A binder to this site on the RuvB C-terminal winged helix domain-containing protein faced a problem of mixed chemistry. Helices and an adjoining loop placed nonpolar side chains beside charged ones and exposed backbone. Covering nonpolar surface is generally rewarding, but each polar group taken out of water needs a new partner.

The target had this sequence: MDRHGFDSLDRRLLATLVENFAGGPVGLDSLATAIGEERDTIEDVIEPYLIQQGYLMRTPRGRTATPKTWDYLGLRAPADRTQRGIFESE

The binder, a nanobody, started as: EVQLVESGGGLVQPGGSLRLSCAASGFTLSSDAMSWVRQAPGKGLEWIGRILAVGYAFYNPSLQSLVTISRDNSKNTLYLQMNSLRAEDTATYYCARDVSGRGDFDYWGQGTTVTVSS

Folding the sequences together gives this model.
Amino acid sequence: MDRHGFDSLDRRLLATLVENFAGGPVGLDSLATAIGEERDTIEDVIEPYLIQQGYLMRTPRGRTATPKTWDYLGLRAPADRTQRGIFESE
Amino acid sequence: EVQLVESGGGLVQPGGSLRLSCAASGFTLSSDAMSWVRQAPGKGLEWIGRILAVGYAFYNPSLQSLVTISRDNSKNTLYLQMNSLRAEDTATYYCARDVSGRGDFDYWGQGTTVTVSS
Repeated sequence: MDRHGFDSLDRRLLATLVENFAGGPVGLDSLATAIGEERDTIEDVIEPYLIQQGYLMRTPRGRTATPKTWDYLGLRAPADRTQRGIFESE
Repeated sequence: EVQLVESGGGLVQPGGSLRLSCAASGFTLSSDAMSWVRQAPGKGLEWIGRILAVGYAFYNPSLQSLVTISRDNSKNTLYLQMNSLRAEDTATYYCARDVSGRGDFDYWGQGTTVTVSS
């Protein structure tokens, strides 16, 4: 457990989501494959606590890291500039 | 005031190994993501890898088997271990604080030069 109550699997999921998928959105199957875990383990065991603590969101397009996740990993969250730009480009 | 100082560069023979150091001051190294980047003479910047605050490291796939990033939190120092060095690894090596994980580096070191030559 680290200072946030996360075990190594929690940390690996969050790190992979940000590093390999730019913080999402990413589908459950892609995330499971990237971290080497079963879909049910991710969905039923790992994700509920991360969602409850505000690090992860399930959206219609997939799983997305929140700004808390970016801070936890030692990165600046893609806040006003990046997130607004993504949605404003449509 | 944030400062990053690389050291450990020098002349090394092909096939040799070298460990570079990056001494950080003005912030706690383990609270921020850090990257190693290099620039060969006449070339652009090449990202080597990143270590996240939680200690997980990610690498450029083309370099993954040759490098290892680590840190010593008690010394506030980041390391780059390089093995099986080749002439093409001749470059100036920089550590940088990685703001977004997208190559937005807010602080850089001055760099340390590695020359691989027989």

Residues are numbered sequentially along each chain, without an antibody numbering scheme. All structures and effects on binding were computed, so they are plausible estimates and not measurements. Each design was made from the best one so far, called the parent sequence, and compared with it.

The first design put isoleucine in place of Val54 and glycine in place of Tyr56, and its predicted affinity was lower. Both positions lay in CDR2, the second binding loop. Val54 had rested against the target's Arg11, Tyr72 and Leu73, while Tyr56 had covered target Arg12 and Ala15 and hydrogen-bonded to the backbone of Ser8. The variant could not be placed reliably on the target. Glycine removes a side chain and loosens the backbone, a plausible cost, although the two edits were not separated here.

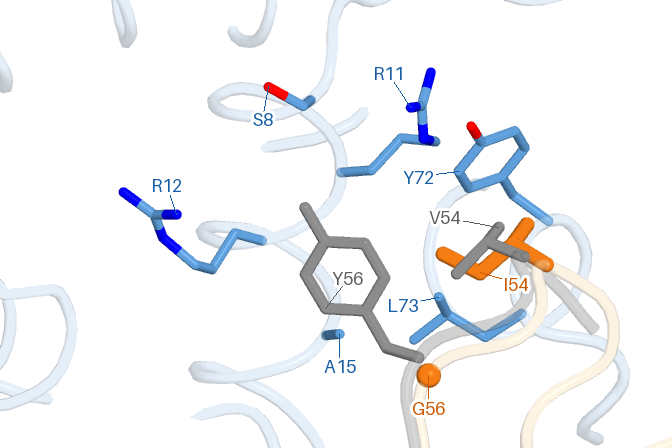
Isoleucine in place of Val54 and glycine in place of Tyr56, with old side chains gray, new ones orange, and target residues including Arg11, Ala15 and Leu73 blue. These views use one predicted model apiece and draw its polar contacts as dashes; the text follows the consensus of the predictions, so the two can differ.

Isoleucine in place of Tyr56, made alone, scored above the parent sequence and was carried forward. The new side chain gave up the hydrogen bond to target Ser8 and the contact with Arg12, kept Ala15 and reached Arg11. A compact, branched hydrocarbon may have fitted the alanine methyl group and the arginine's nonpolar stem well enough to outweigh those losses.

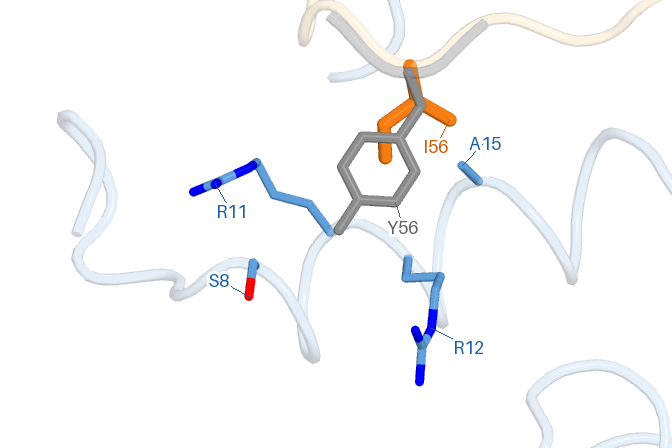
Isoleucine in place of Tyr56, beside target Ser8, Arg11, Arg12 and Ala15.

In CDR1, tyrosine in place of Asp32 was computed to be favorable and joined the parent sequence. The aspartate had formed a salt bridge with target Arg76, whereas the tyrosine only grazed target Gly74, so the contacts did not explain the gain. Exposed salt bridges can be worth little, since water already satisfies both charges.

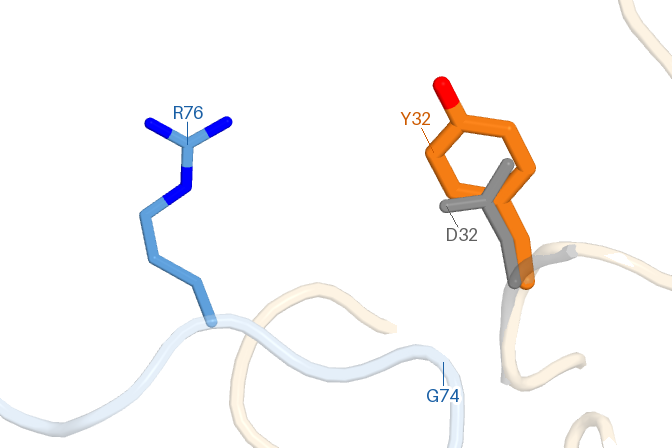
Tyrosine in place of Asp32, with target Gly74 and Arg76.

With serine in place of Arg50 and valine in place of Leu52, predicted affinity was far lower. In CDR2, Arg50 had paired with target Glu19, and Leu52 had lain against target Ala15 and Leu73. No dependable model of the complex emerged. Shortening both side chains probably sacrificed a charge pair and nonpolar coverage together, in unknown shares.

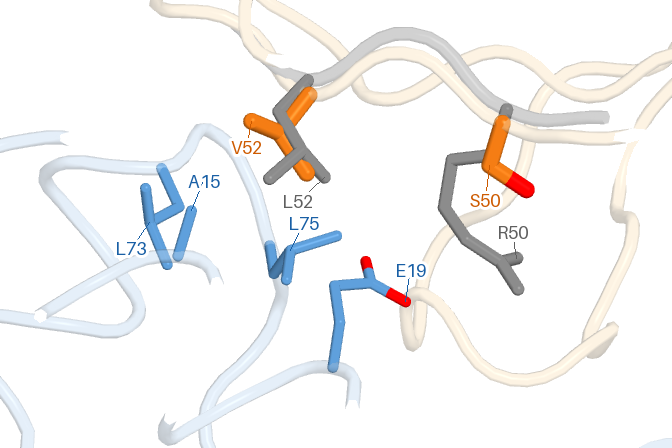
Serine in place of Arg50 and valine in place of Leu52, near target Ala15, Glu19, Leu73 and Leu75.

Asparagine in place of Ser100, in CDR3, scored about level with the parent sequence and was not kept. Either small polar residue merely brushed target Trp70, Leu75 and Arg76. The binder's Val37 and Phe105 also lost their contacts with target Phe87, which suggested that these contributed little.

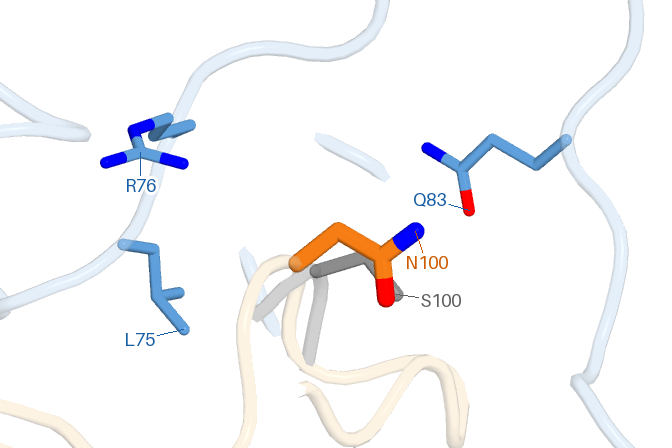
Asparagine in place of Ser100, with target Leu75, Arg76 and Gln83.

Valine in place of Phe105, also in CDR3, was computed to be unfavorable. The ring had leaned on Ile86 and Phe87 near the target's C-terminus, and valine made no lasting contact. Lost nonpolar packing was one possible cause, but the previous design had shed the Phe87 contact without penalty. Target Ile86, or the ring's support of its own loop, may have mattered more.

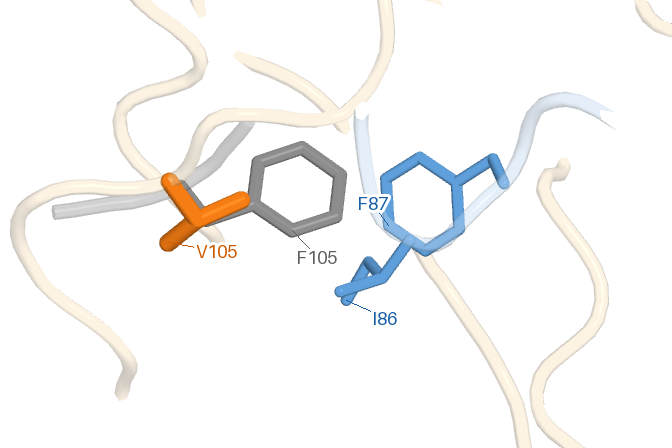
Valine in place of Phe105, with target Ile86 and Phe87.

A design combining alanine in place of Phe58 with valine in place of Phe105 scored far below the parent sequence. Phe58, in CDR2, had covered target Ala15 and Glu19, and without the two rings the binder's position was uncertain. Because the valine edit alone had cost less, removing the Phe58 ring probably added damage by uncovering that stretch of helix.

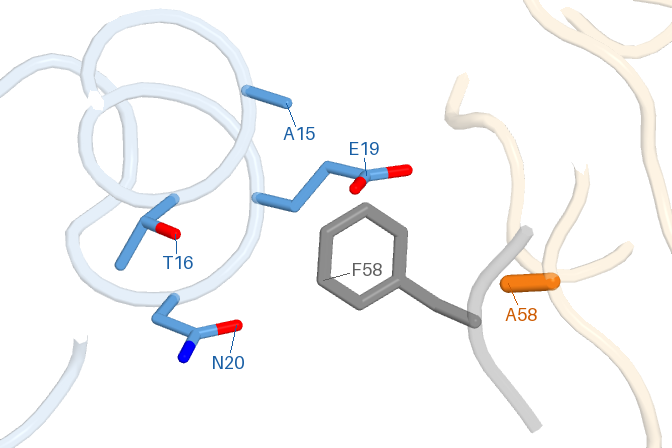
Alanine in place of Phe58, facing target Ala15, Thr16, Glu19 and Asn20.

Alanine in place of Arg50, together with tyrosine in place of Gly103, gave a much lower predicted affinity. Arg50 had supplied the salt bridge to target Glu19, and Gly103 in CDR3 had shared a backbone hydrogen bond with target Ile86. The variant found no convincing bound arrangement. The missing charge, the new bulk in the loop, or both could have been responsible.

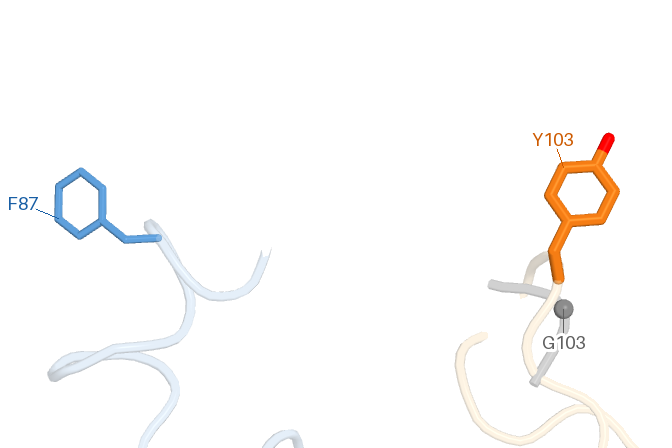
Tyrosine in place of Gly103, with target Phe87.

Tyrosine in place of Val54 was computed to be strongly unfavorable. The ring still met target Arg11 and Tyr72, but it exchanged the contact with Leu73 for one with Asp2. A long aromatic group with a polar tip apparently suited this spot poorly, perhaps because it could not settle where the small valine had.

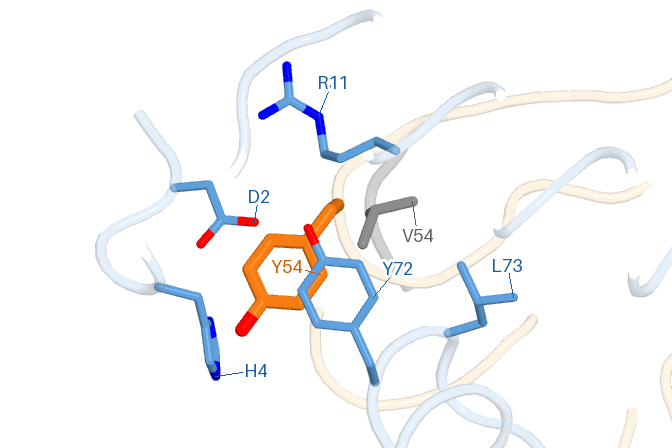
Tyrosine in place of Val54, among target Asp2, His4, Arg11, Tyr72 and Leu73.

Back in CDR1, tyrosine in place of Ala33 scored far below the parent sequence. Alanine had sat against target Leu75 while its backbone hydrogen-bonded to that of target Gly74. The variant yielded no trustworthy complex. Backbone pairing requires a close approach, which probably left no room for a ring.

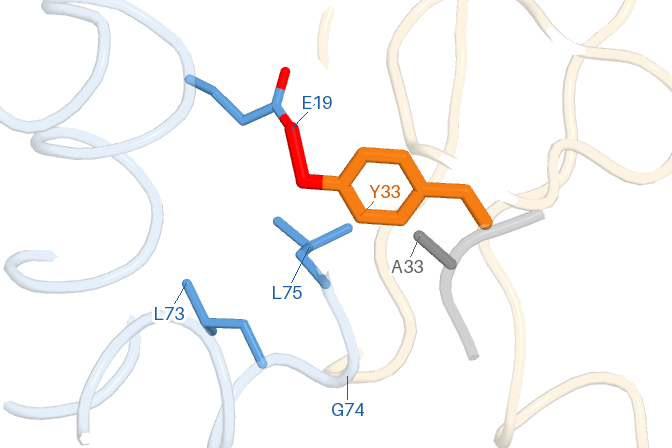
Tyrosine in place of Ala33, near target Glu19, Leu73, Gly74 and Leu75.

With glutamate in place of Arg50 as the only edit, predicted affinity was far lower. The positive partner of target Glu19 had become a second negative charge, and the binder could no longer be positioned with confidence. Repulsion was a likely contributor. Since the designs carrying serine or alanine here had also fared very poorly, loss of the salt bridge was the simplest explanation common to all three.

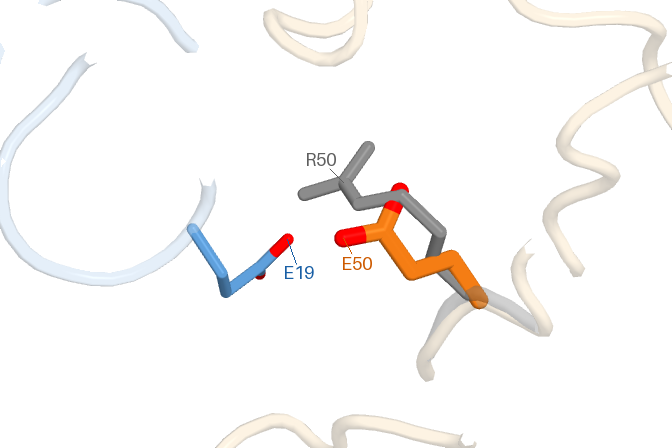
Glutamate in place of Arg50, laid onto the parent sequence's pose beside target Glu19.

Phenylalanine in place of Leu52 and arginine in place of Gly103 together scored above the parent sequence, and both were carried forward. Phe52 retained target Ala15 and Leu73 and extended to Glu19 and Leu75. Arg103 lost the backbone bond to target Ile86 and found no stable partner. Elsewhere, binder Phe58 gained target Thr16 and binder Arg102 gained target Pro78, while binder Val54 lost target Leu73. The ring's wider coverage may have helped, but so may a reshaped CDR3.

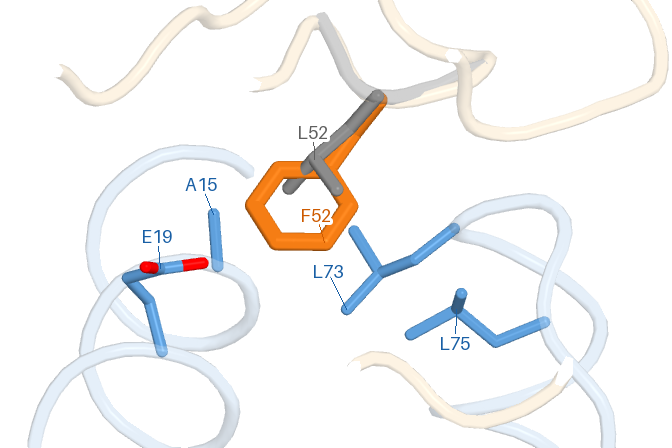
Phenylalanine in place of Leu52, against target Ala15, Glu19, Leu73 and Leu75.

Leucine in place of Phe52, with isoleucine in place of Val54, left predicted affinity essentially unchanged, and the parent sequence stood. Leu52 touched only target Ala15, while Ile54 reached target Leu73 as well as Arg11 and Tyr72. Binder Ile56 slipped off target Ala15, and binder Phe58 off target Thr16. Isoleucine thus seemed tolerable at position 54, which pointed toward glycine as the likelier trouble in the first design.

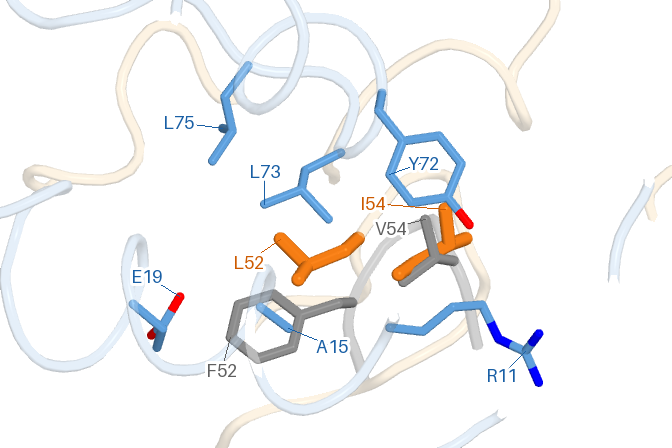
Leucine in place of Phe52 and isoleucine in place of Val54, with target residues including Arg11, Ala15, Tyr72 and Leu73.

Pairing leucine in place of Phe52 with tyrosine in place of Ser100 was computed to be unfavorable. Leu52 held target Ala15 and Leu73, and Tyr100 pressed against target Trp70, Arg76 and Ala77, adding a backbone hydrogen bond to Arg76. The binder shifted, however: its Val54 regained target Leu73, but its Phe58 and Arg102 lost target Thr16 and Pro78, respectively. Accommodating the tyrosine may have cost more than its new contacts returned, though that edit was not tested alone.

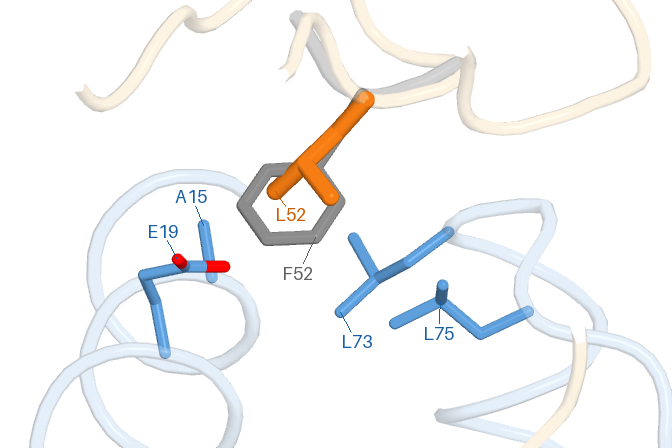
Leucine in place of Phe52, beside target Ala15, Glu19, Leu73 and Leu75.

Leucine in place of Phe52, this time with alanine in place of Asp98, gave a higher predicted affinity and became the parent sequence. Leu52 again lay on target Ala15 and Leu73. In CDR3, Asp98 had only skimmed target Leu75, and alanine made similarly faint contact with Gly74 and Leu75. Binder Arg50 now packed against target Glu19 and Leu75, and binder Val54 recovered target Leu73, although binder Arg102 left target Pro78. Removing a charge from beside a nonpolar residue plausibly helped, since the other designs restoring leucine had not improved, but no variant isolated the alanine.

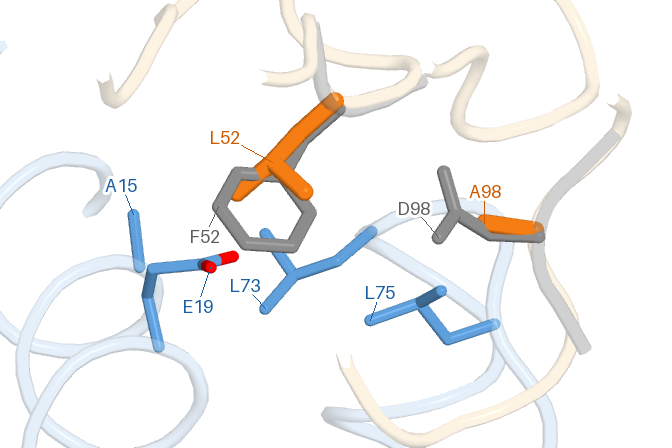
Leucine in place of Phe52 and alanine in place of Asp98, with target Ala15, Glu19, Leu73 and Leu75.

Asparagine in place of Ser31 was computed to be about neutral and was not adopted. Both residues made only glancing contact with target Gly74, so this CDR1 position probably lay too near the edge of the interface for a mild polar exchange to matter.

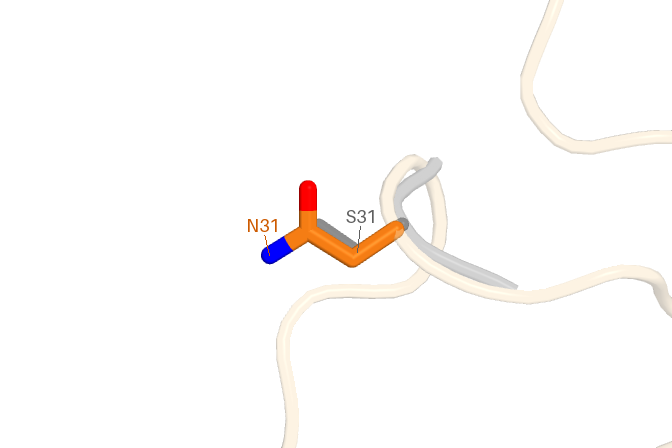
Asparagine in place of Ser31, with no target residue close enough to be drawn.

Arginine in place of Phe58 scored far below the parent sequence. The ring had spanned target Ala15, Thr16 and Glu19; arginine hydrogen-bonded to Thr16 and lay against Glu19 but abandoned Ala15. Binder Leu52 picked up target Glu19, while binder Arg50 and Arg102 lost their packing against it and binder Ser100 lost target Trp70. A hydrogen bond apparently could not replace a flat nonpolar cover, and another positive side chain may have crowded those already around the glutamate.

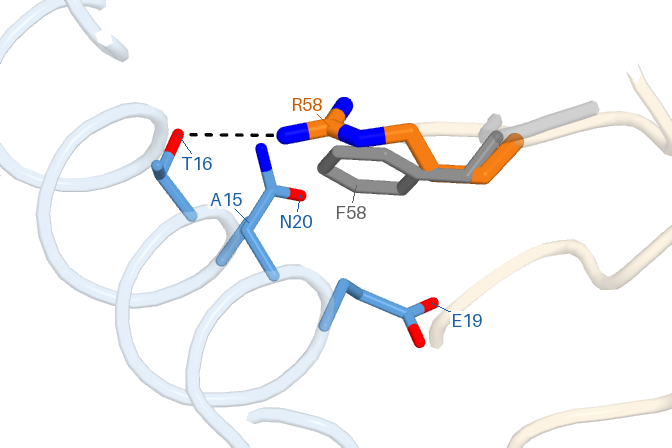
Arginine in place of Phe58, facing target Ala15, Thr16, Glu19 and Asn20.

The best design overall carried tyrosine in place of Asp32, isoleucine in place of Tyr56, alanine in place of Asp98 and arginine in place of Gly103, with position 52 back at leucine. It scored far above the start, and its interface was predicted with confidence.

Its sequence was: EVQLVESGGGLVQPGGSLRLSCAASGFTLSSYAMSWVRQAPGKGLEWIGRILAVGIAFYNPSLQSLVTISRDNSKNTLYLQMNSLRAEDTATYYCARAVSGRRDFDYWGQGTTVTVSS

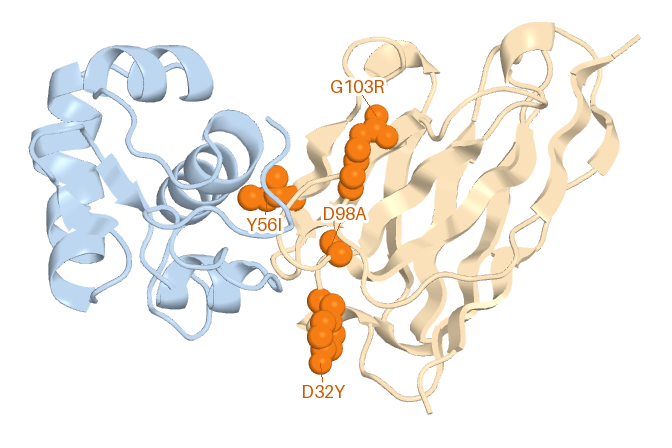
The whole final complex, with the target pale blue, the binder pale orange, and side chains that differ from the start as orange spheres.

The predictions favored a binder that laid a nonpolar CDR2 across the target's helices. That meant leucine or phenylalanine at position 52 over target Ala15 and Leu73, valine or isoleucine at 54 against target Arg11 and Tyr72, isoleucine at 56 beside target Arg11 and Ala15, and phenylalanine at 58 over target Ala15, Thr16 and Glu19. They also favored arginine at binder position 50 to pair with target Glu19, joined in the best design by the binder's Arg102. Binder Ala53, Ala33 and Val99 made backbone hydrogen bonds to target Leu73, Gly74 and Arg76, respectively, and the small binder Ser100 fitted against target Trp70 and Pro78. Near that target loop, tyrosine was preferred to aspartate at binder position 32, as was alanine, less certainly, at 98.

The predictions argued against tyrosine at binder positions 33 and 54, loss or reversal of the charge at 50, and removal of the ring at 58 or 105. On weaker evidence from paired edits, they also disfavored glycine at 56 and tyrosine at 100. Overall, they favored snug nonpolar side chains that preserved the backbone pairing and the salt bridges to target Glu19.